Engineer: The target is a DUF6758 family protein from Blastococcus, with this sequence: MSASPVCPRCGEPLAVRHGSEAHAWCHVHGAVTPLHHTALVAHDAIAAVTADARVPAWVPDPVPPGWAVTGLAWGGEPNARAIVVDCAGPGPLGGAAELVLVAEEPGTGVGCGYAGLPGLDPGDVISGPSSVGVEAAGQHAPLWAVPTREDRAAFVGEAYGVWLWLVMWPMSAAWLLVEELRLLDLRERIYPDLPLGPVGEHLLPGR
The starting binder is a nanobody, numbered straight along its chain: DVQLQASGGGSVQAGGSLRLSCVASQNLRNIGQVGWYRQVPGSQRERVALIIDFVILIAGSVEGRFTISRDNAKNSIYLQMNNLKPEDSAVYYCRAFDGGDYWGQGTQVTVSS

The two are predicted to dock like this:
């Protein structure tokens, strides 16, 4: 995959930023953290992305029946400060479904990009009592629903000091979350039988 | 402590419609997850429809036929049931969840062929 990095807020290709050889300029969003991505997910790619990463690389544990990890995206140098794991499989109502899991430090805009929010961070979405949660590496993480487009279900919370986003297409894929989803951090554990599959439709944000 | 009162059940012929209502004793605005479940004697209670803040989930068996809504001004949760089938016959329970479970007493729906 000779993929150039994209804007984490909209998924569009990046231009060269003044004073740099790096592609870090979005025509809409200006200077951004470049989002790198690959659909060639293998254990070596996972290891490379997670090496010395500042944030978790979340995956369902177990990966639901018929589902697979289909892509990775990441941002931040030299150590990733945002990591995206893309999963796809059969939806609960039939047809294809997709789950994007994002771990990020504040300010990258990656989670907002997948969720369909403007801005860089969740803002006042995280307020009041949460209505759902997930177990992230043995610790409960409360989640708040994101008011966004009706083609998806999006949730955000905080785990291990960074933002945790779950974005699912179509909205009915959120039945996975209601049935007590558990997450494993790929930095901390080898997942030797991790199902891997072809790229889903939502590896890139802004779609 | 939230107390829920379900109503609107009854008997109807296949193809008919019913609207279930669930009135809460307290303000529902701070309760992000509400929903309807149903149970046939001898079976486990199953999810029919949920509202989780802005996310609406409808069970596949009733998709396209049932609609869930809430009216926070009336402290009420509704289930509109259209094109009813005999297999929809069950006791329907409303639920509110705020870290603890609150269940209505149930209302019987019976759909005849």

Analyst: Every structure and outcome we discuss comes from computation on modelled interfaces; nothing here has been tested at the bench.

Engineer: Round one changes three neighbours in CDR2: F to V at position 54, I to L at position 56 and L to E at position 57. How does the variant fare?

Analyst: It is predicted to bind far worse, so the starting design remains the incumbent. There, the binder's F54 sits against A145 and P147 of the target, L57 lies on S172, A174 and W175, and I56 makes only slight contact with M171. The variant yields no placement that can be trusted, so its new contacts can't be read. A likely contributor is E57, which puts a charge where a greasy side chain met W175, but the three mutations aren't separated.

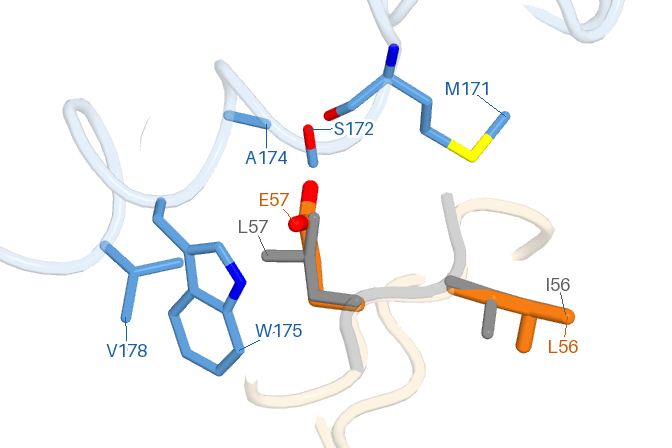
Close-up of L to E at position 57 and I to L at position 56, with the old side chains gray, the new ones orange and target residues M171, S172, A174, W175 and V178 blue. Throughout, dashed lines are the polar contacts of just the one model drawn; the text follows the consensus of the predictions, so the two can differ.

Engineer: Round two returns to the same loop of the starting design, with F to L at position 54, V to F at position 55 and L to G at position 57. Does that combination work?

Analyst: The modelled interface deteriorates badly, and the incumbent stands. L54 still reaches A145 and P147, and F55 adds A145 and A154 to the old V55 contacts with A153, F155 and M171. But G57 has no side chain, and L57's packing on S172, A174 and W175 shrinks to faint touches. That loss probably outweighs the gains, though the mutations came as a set.

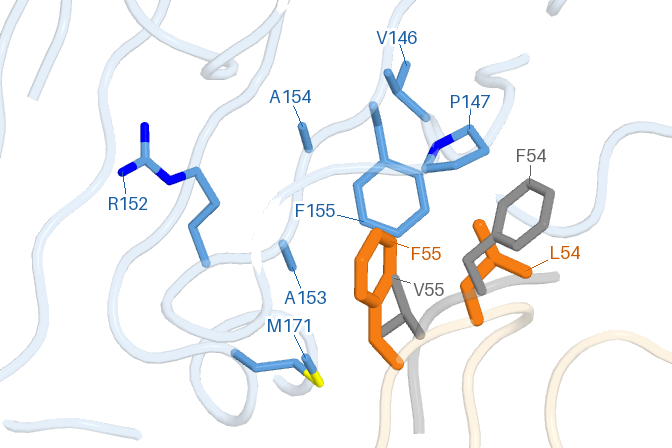
Close-up of V to F at position 55 and F to L at position 54, with target residues V146, P147, R152, A153, A154, F155 and M171 drawn.

Engineer: Round three moves to CDR3 with a single mutation, D to Y at position 101. What does an aromatic do there?

Analyst: On its own, it is expected to hurt, so the starting design is kept. Neither D101 nor Y101 holds a steady contact with the target. The differences lie elsewhere: D53 loses its hydrogen bond to S131 and R47 its packing on V178, while I52 gains contact with S131. Those losses fit the result, but the contacts don't show how position 101 would cause them.

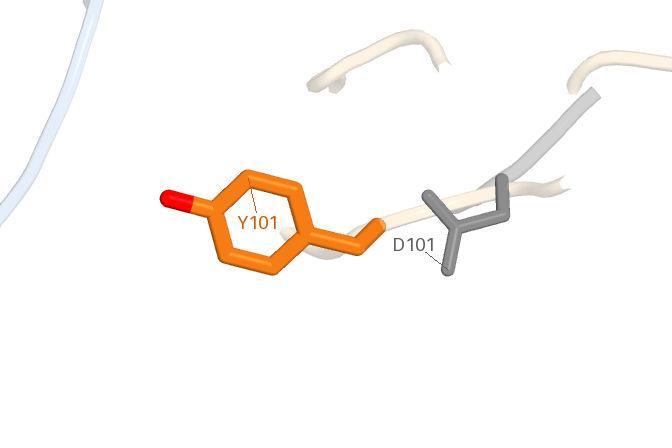
Close-up of D to Y at position 101, where no target residue is close enough to be drawn.

Engineer: Round four goes to CDR1: G to P at position 32. Is a proline acceptable in that loop?

Analyst: More than acceptable: it is predicted to be advantageous, and the P32 design becomes the incumbent. G32 only grazed S131, whereas P32 packs on P129, S130 and S131, a loop running into a strand. I52 also picks up S131, F54 picks up V146, and the backbone of I58 hydrogen-bonds to W175. The simplest inference is that proline supplies a nonpolar surface that glycine lacks.

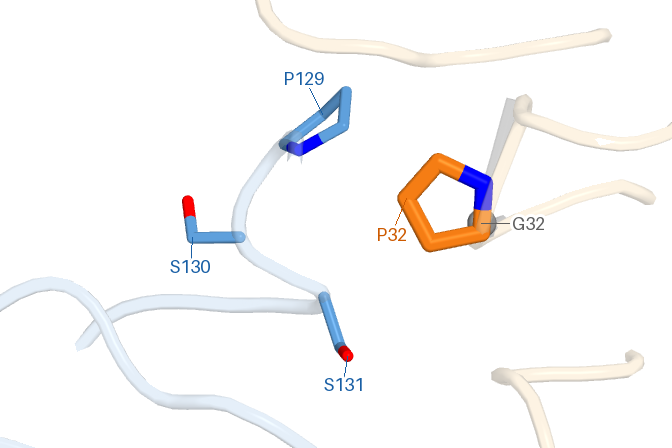
Close-up of G to P at position 32, with target residues P129, S130 and S131 drawn.

Engineer: Round five builds on P32 with three mutations: L to M at position 50 in CDR2, then F to Y at position 97 and D to Y at position 101 in CDR3. Y101 is back, in new company. What happens?

Analyst: The modelled interface improves, and all three mutations are carried forward. M50 keeps the L50 contacts with W175 and V178. F97 had no steady partner, but Y97 packs on S131 and V132 and hydrogen-bonds to H140 and the backbone of G133. Y101 now hydrogen-bonds to the backbone of V178 and E180. Y37, R47 and R95 gain hydrogen bonds too, while D53 loses its bond to S131. The new polar contacts in CDR3 probably matter, but this round can't divide the credit.

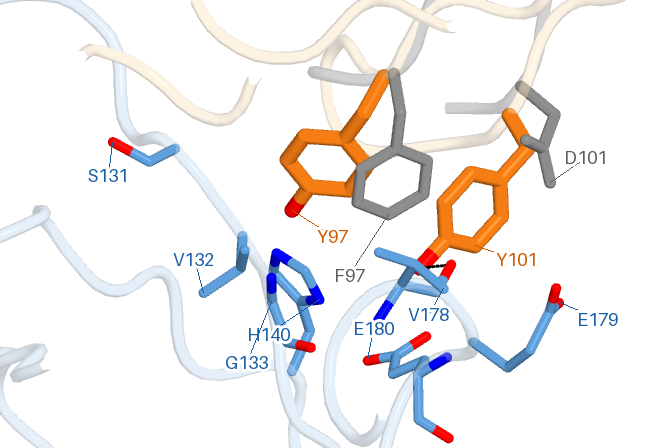
Close-up of F to Y at position 97 and D to Y at position 101, with target residues S131, V132, G133, H140, V178, E179 and E180 drawn.

Engineer: Round six puts Y in place of D at position 53, in CDR2. Would a larger side chain do more there?

Analyst: No, it is predicted to bind worse, and D53 stays. In the incumbent, D53 packs on A145, and so does Y53, with no other contact changing. The contact list therefore doesn't explain the drop. What plainly differs is that tyrosine is bulkier and lacks the negative charge.

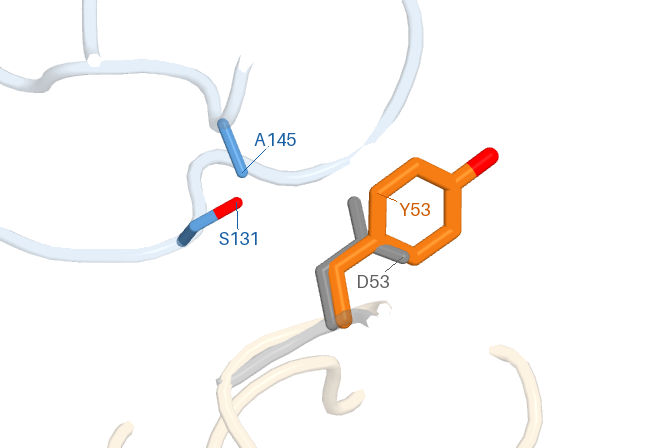
Close-up of D to Y at position 53, with target residues S131 and A145 drawn.

Engineer: Round seven tries F to M at position 54, next door. Is the aromatic ring needed?

Analyst: Apparently not: the mutation is predicted to be tolerated, with essentially no change, so F54 simply stays in the incumbent. Both side chains pack on A145, V146 and P147. Methionine is also large and nonpolar, which probably suffices for this patch.

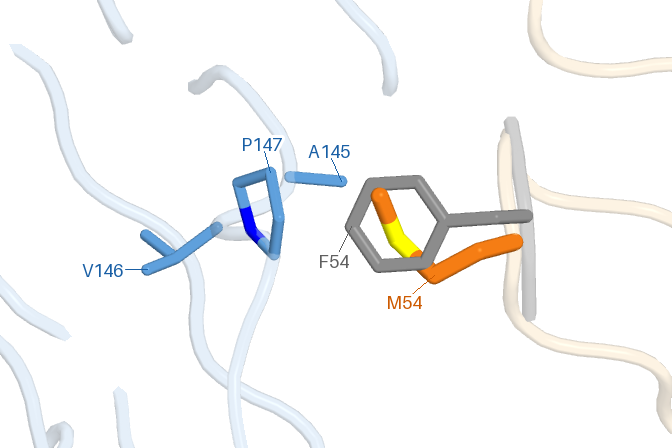
Close-up of F to M at position 54, with target residues A145, V146 and P147 drawn.

Engineer: Round eight goes back to position 53, this time D to L. Does a greasy residue suit the alanine there?

Analyst: It is expected to hurt, as Y53 was, and the incumbent is unchanged. L53 still packs on A145, and V55 even regains A153, so again the contacts don't account for the result. Leucine and tyrosine both remove aspartate's charge, which may be the common cause.

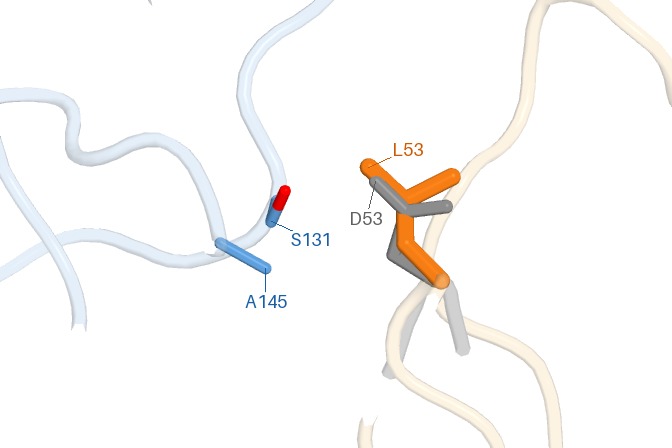
Close-up of D to L at position 53, with target residues S131 and A145 drawn.

Engineer: Round nine is V to I at position 55, in the middle of CDR2. Does one extra carbon matter?

Analyst: Yes, the design is predicted to bind better, and I55 joins the incumbent. V55 had been left with M171 as its only steady partner. I55 packs on M171 and also on F155, a strand residue. The slightly larger nonpolar side chain likely fills this greasy spot better.

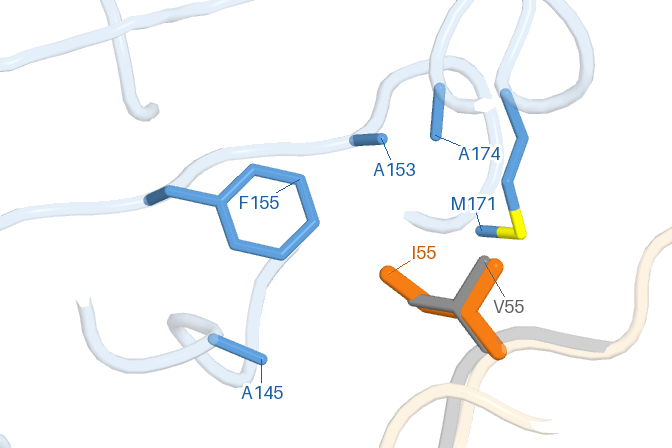
Close-up of V to I at position 55, with target residues A145, A153, F155, M171 and A174 drawn.

Engineer: Round ten combines L to S at position 57, I to V at position 58 and Y to R at position 101. Can polar groups replace those contacts?

Analyst: Together they are predicted to be damaging, so none is kept. S57 gains a hydrogen bond to W175 but gives up L57's packing on A174. V58, like I58, makes only marginal contact. R101 merely brushes E180, where Y101 had hydrogen-bonded to its backbone. Elsewhere, P32 loses P129, Y97 loses S131 and R95 loses its hydrogen bond to the V178 backbone. Less nonpolar surface at 57 may contribute, but the blame can't be assigned to one mutation.

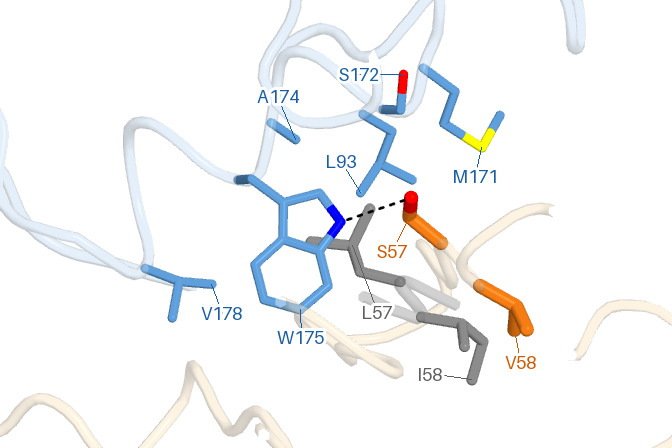
Close-up of L to S at position 57 and I to V at position 58, with target residues L93, M171, S172, A174, W175 and V178 drawn.

Engineer: Round eleven turns to CDR1, with N to Q at position 30. Does a longer amide find anything?

Analyst: It is predicted to be neutral, leaving N30 in place. N30 has only a marginal contact with P129, and Q30 has the same. With so little at stake, the lack of effect is unsurprising.

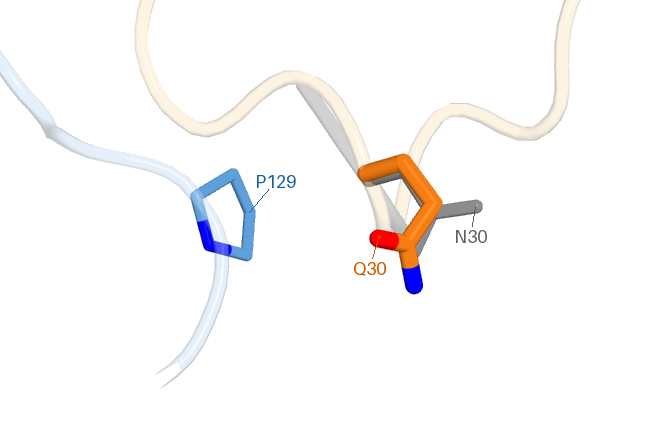
Close-up of N to Q at position 30, with target residue P129 drawn.

Engineer: Round twelve asks for something bigger at the same site: N to Y at position 30.

Analyst: That is predicted to be tolerated too, with no real gain, and the incumbent holds. Y30 still only skims P129. Elsewhere I52 gains V178 while Y101 loses its hydrogen bond to the E180 backbone, changes that may offset each other.

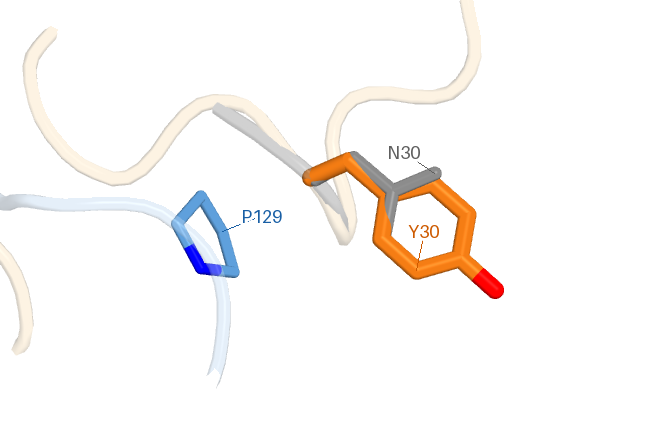
Close-up of N to Y at position 30, with target residue P129 drawn.

Engineer: And round thirteen, N to K at position 30, which adds a positive charge?

Analyst: The predicted binding is about the same, so N30 remains. K30 touches P129 as lightly as asparagine did, and its charge finds no partner on the target.

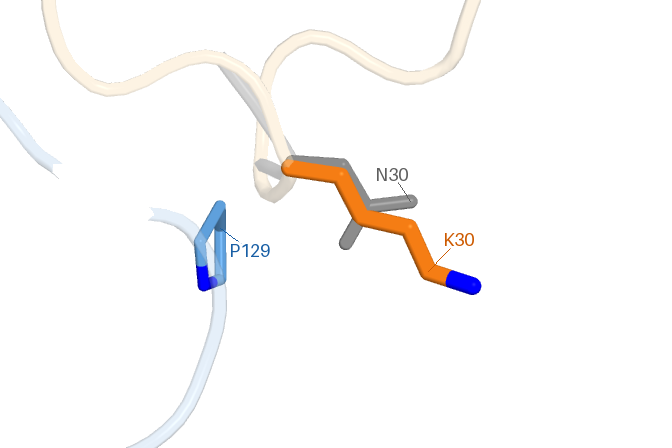
Close-up of N to K at position 30, with target residue P129 drawn.

Engineer: Round fourteen is Y to F at position 97 in CDR3. It removes just one hydroxyl. Is that enough to notice?

Analyst: Very much so: the mutation is predicted to be severely damaging, and Y97 stays. In the incumbent, Y97 packs on S131, V132, G133 and H140 and hydrogen-bonds to H140 and to the backbone of V132 and G133. F97 keeps only the packing on V132. Since the hydroxyl is the sole difference, its polar contacts probably hold the ring in place.

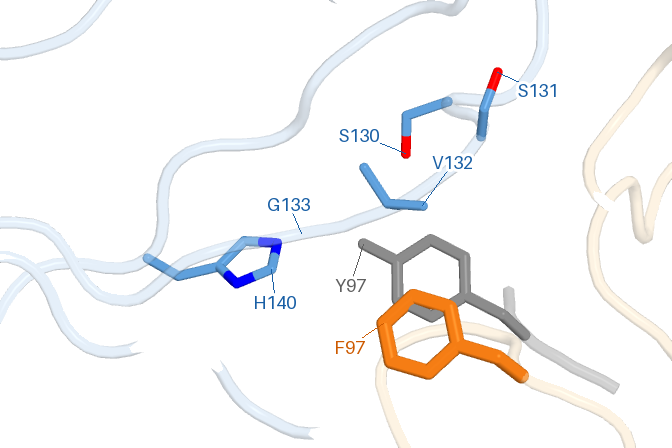
Close-up of Y to F at position 97, with target residues S130, S131, V132, G133 and H140 drawn.

Engineer: Round fifteen replaces I with Y at position 55. If isoleucine helped there, does a still larger side chain help more?

Analyst: It is expected to hurt badly, so I55 is retained. Locally Y55 looks richer: it keeps F155 and M171, adds A145 and A153, and hydrogen-bonds to the backbone of V146 and A154. R47 even forms a salt bridge with E179. Yet Y97 loses its hydrogen bonds to the backbone of V132 and G133. Tyrosine's bulk may be disturbing the rest of the interface.

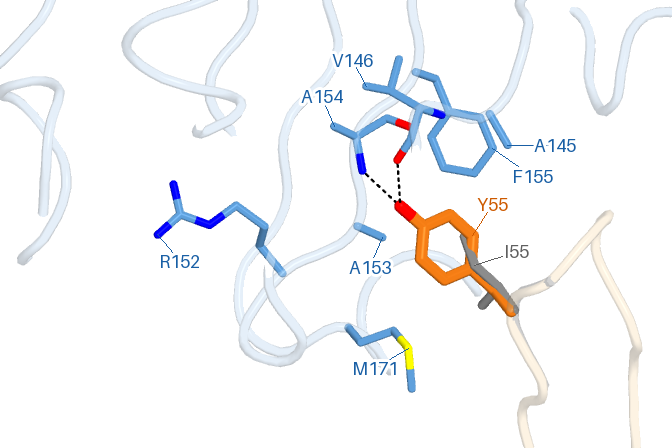
Close-up of I to Y at position 55, with target residues A145, V146, R152, A153, A154, F155 and M171 drawn.

Engineer: Round sixteen takes R to Y at position 95, at the start of CDR3. Can an aromatic stand in for the arginine?

Analyst: No, the modelled interface deteriorates sharply, and R95 stays. R95 forms a salt bridge with E179 and hydrogen-bonds to the backbone of V178; Y95 only brushes V178. Hydrogen bonds from Y37 to E179, Y97 to the V132 backbone and Y101 to the E180 backbone vanish as well. Tyrosine carries no positive charge to pair with E179, which probably explains much of the loss.

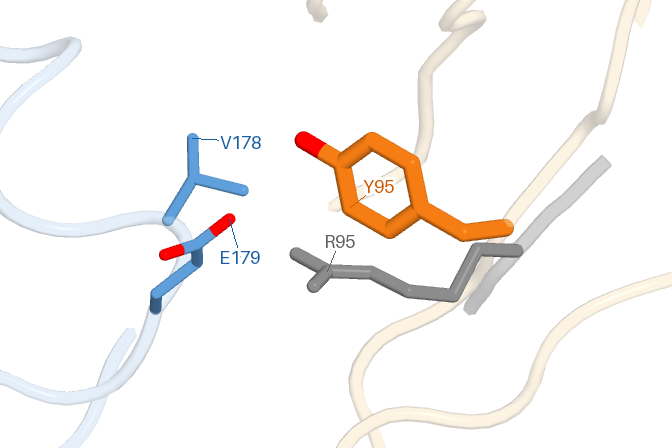
Close-up of R to Y at position 95, with target residues V178 and E179 drawn.

Engineer: That was the last round. Which design stands at the end?

Analyst: The incumbent from round nine, carrying P32, M50, I55, Y97 and Y101. It is predicted to bind far better than the starting design. Its sequence is: DVQLQASGGGSVQAGGSLRLSCVASQNLRNIPQVGWYRQVPGSQRERVAMIIDFIILIAGSVEGRFTISRDNAKNSIYLQMNNLKPEDSAVYYCRAYDGGYYWGQGTQVTVSS

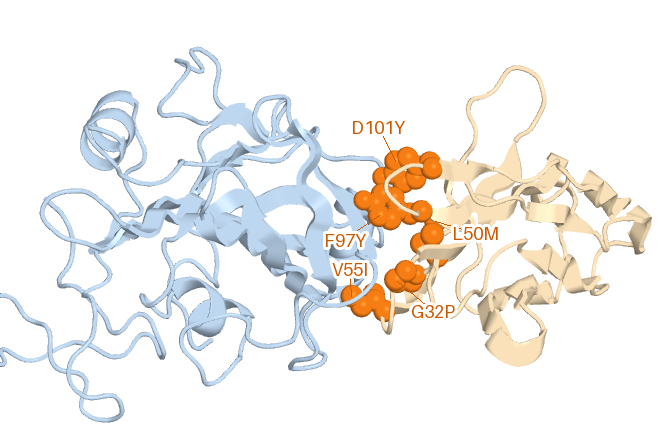
The whole final complex, with the target pale blue, the binder pale orange and the side chains that differ from the start shown as orange spheres.

Engineer: So what does this target want from a binder?

Analyst: The predictions favor a nonpolar CDR2 flanked by well-placed polar contacts from CDR3. At position 55, a mid-sized aliphatic suits F155 and M171: isoleucine beats valine, while tyrosine is too much. Position 54 needs a large nonpolar side chain against A145, V146 and P147, and phenylalanine or methionine serves equally. Leucine at 57 covers S172, A174 and W175; glutamate, glycine and serine all appeared in losing sets, so avoiding them is sensible but not proven one by one.

In CDR3, keep Y97 for its hydroxyl and R95 for its charge opposite E179. Y101 is less certain: it hurt alone in the starting design, then arrived in a winning set, so its value seems to depend on its surroundings. M50 came in that same set and was never tested alone.

In CDR1, proline at 32 is favored over glycine against P129 and S131, whereas position 30 hardly matters. Keep aspartate at 53, since both uncharged replacements are predicted to be worse, even though the contacts don't say why. Above all, don't judge a mutation by its local contacts alone: Y55 gained several and still lost.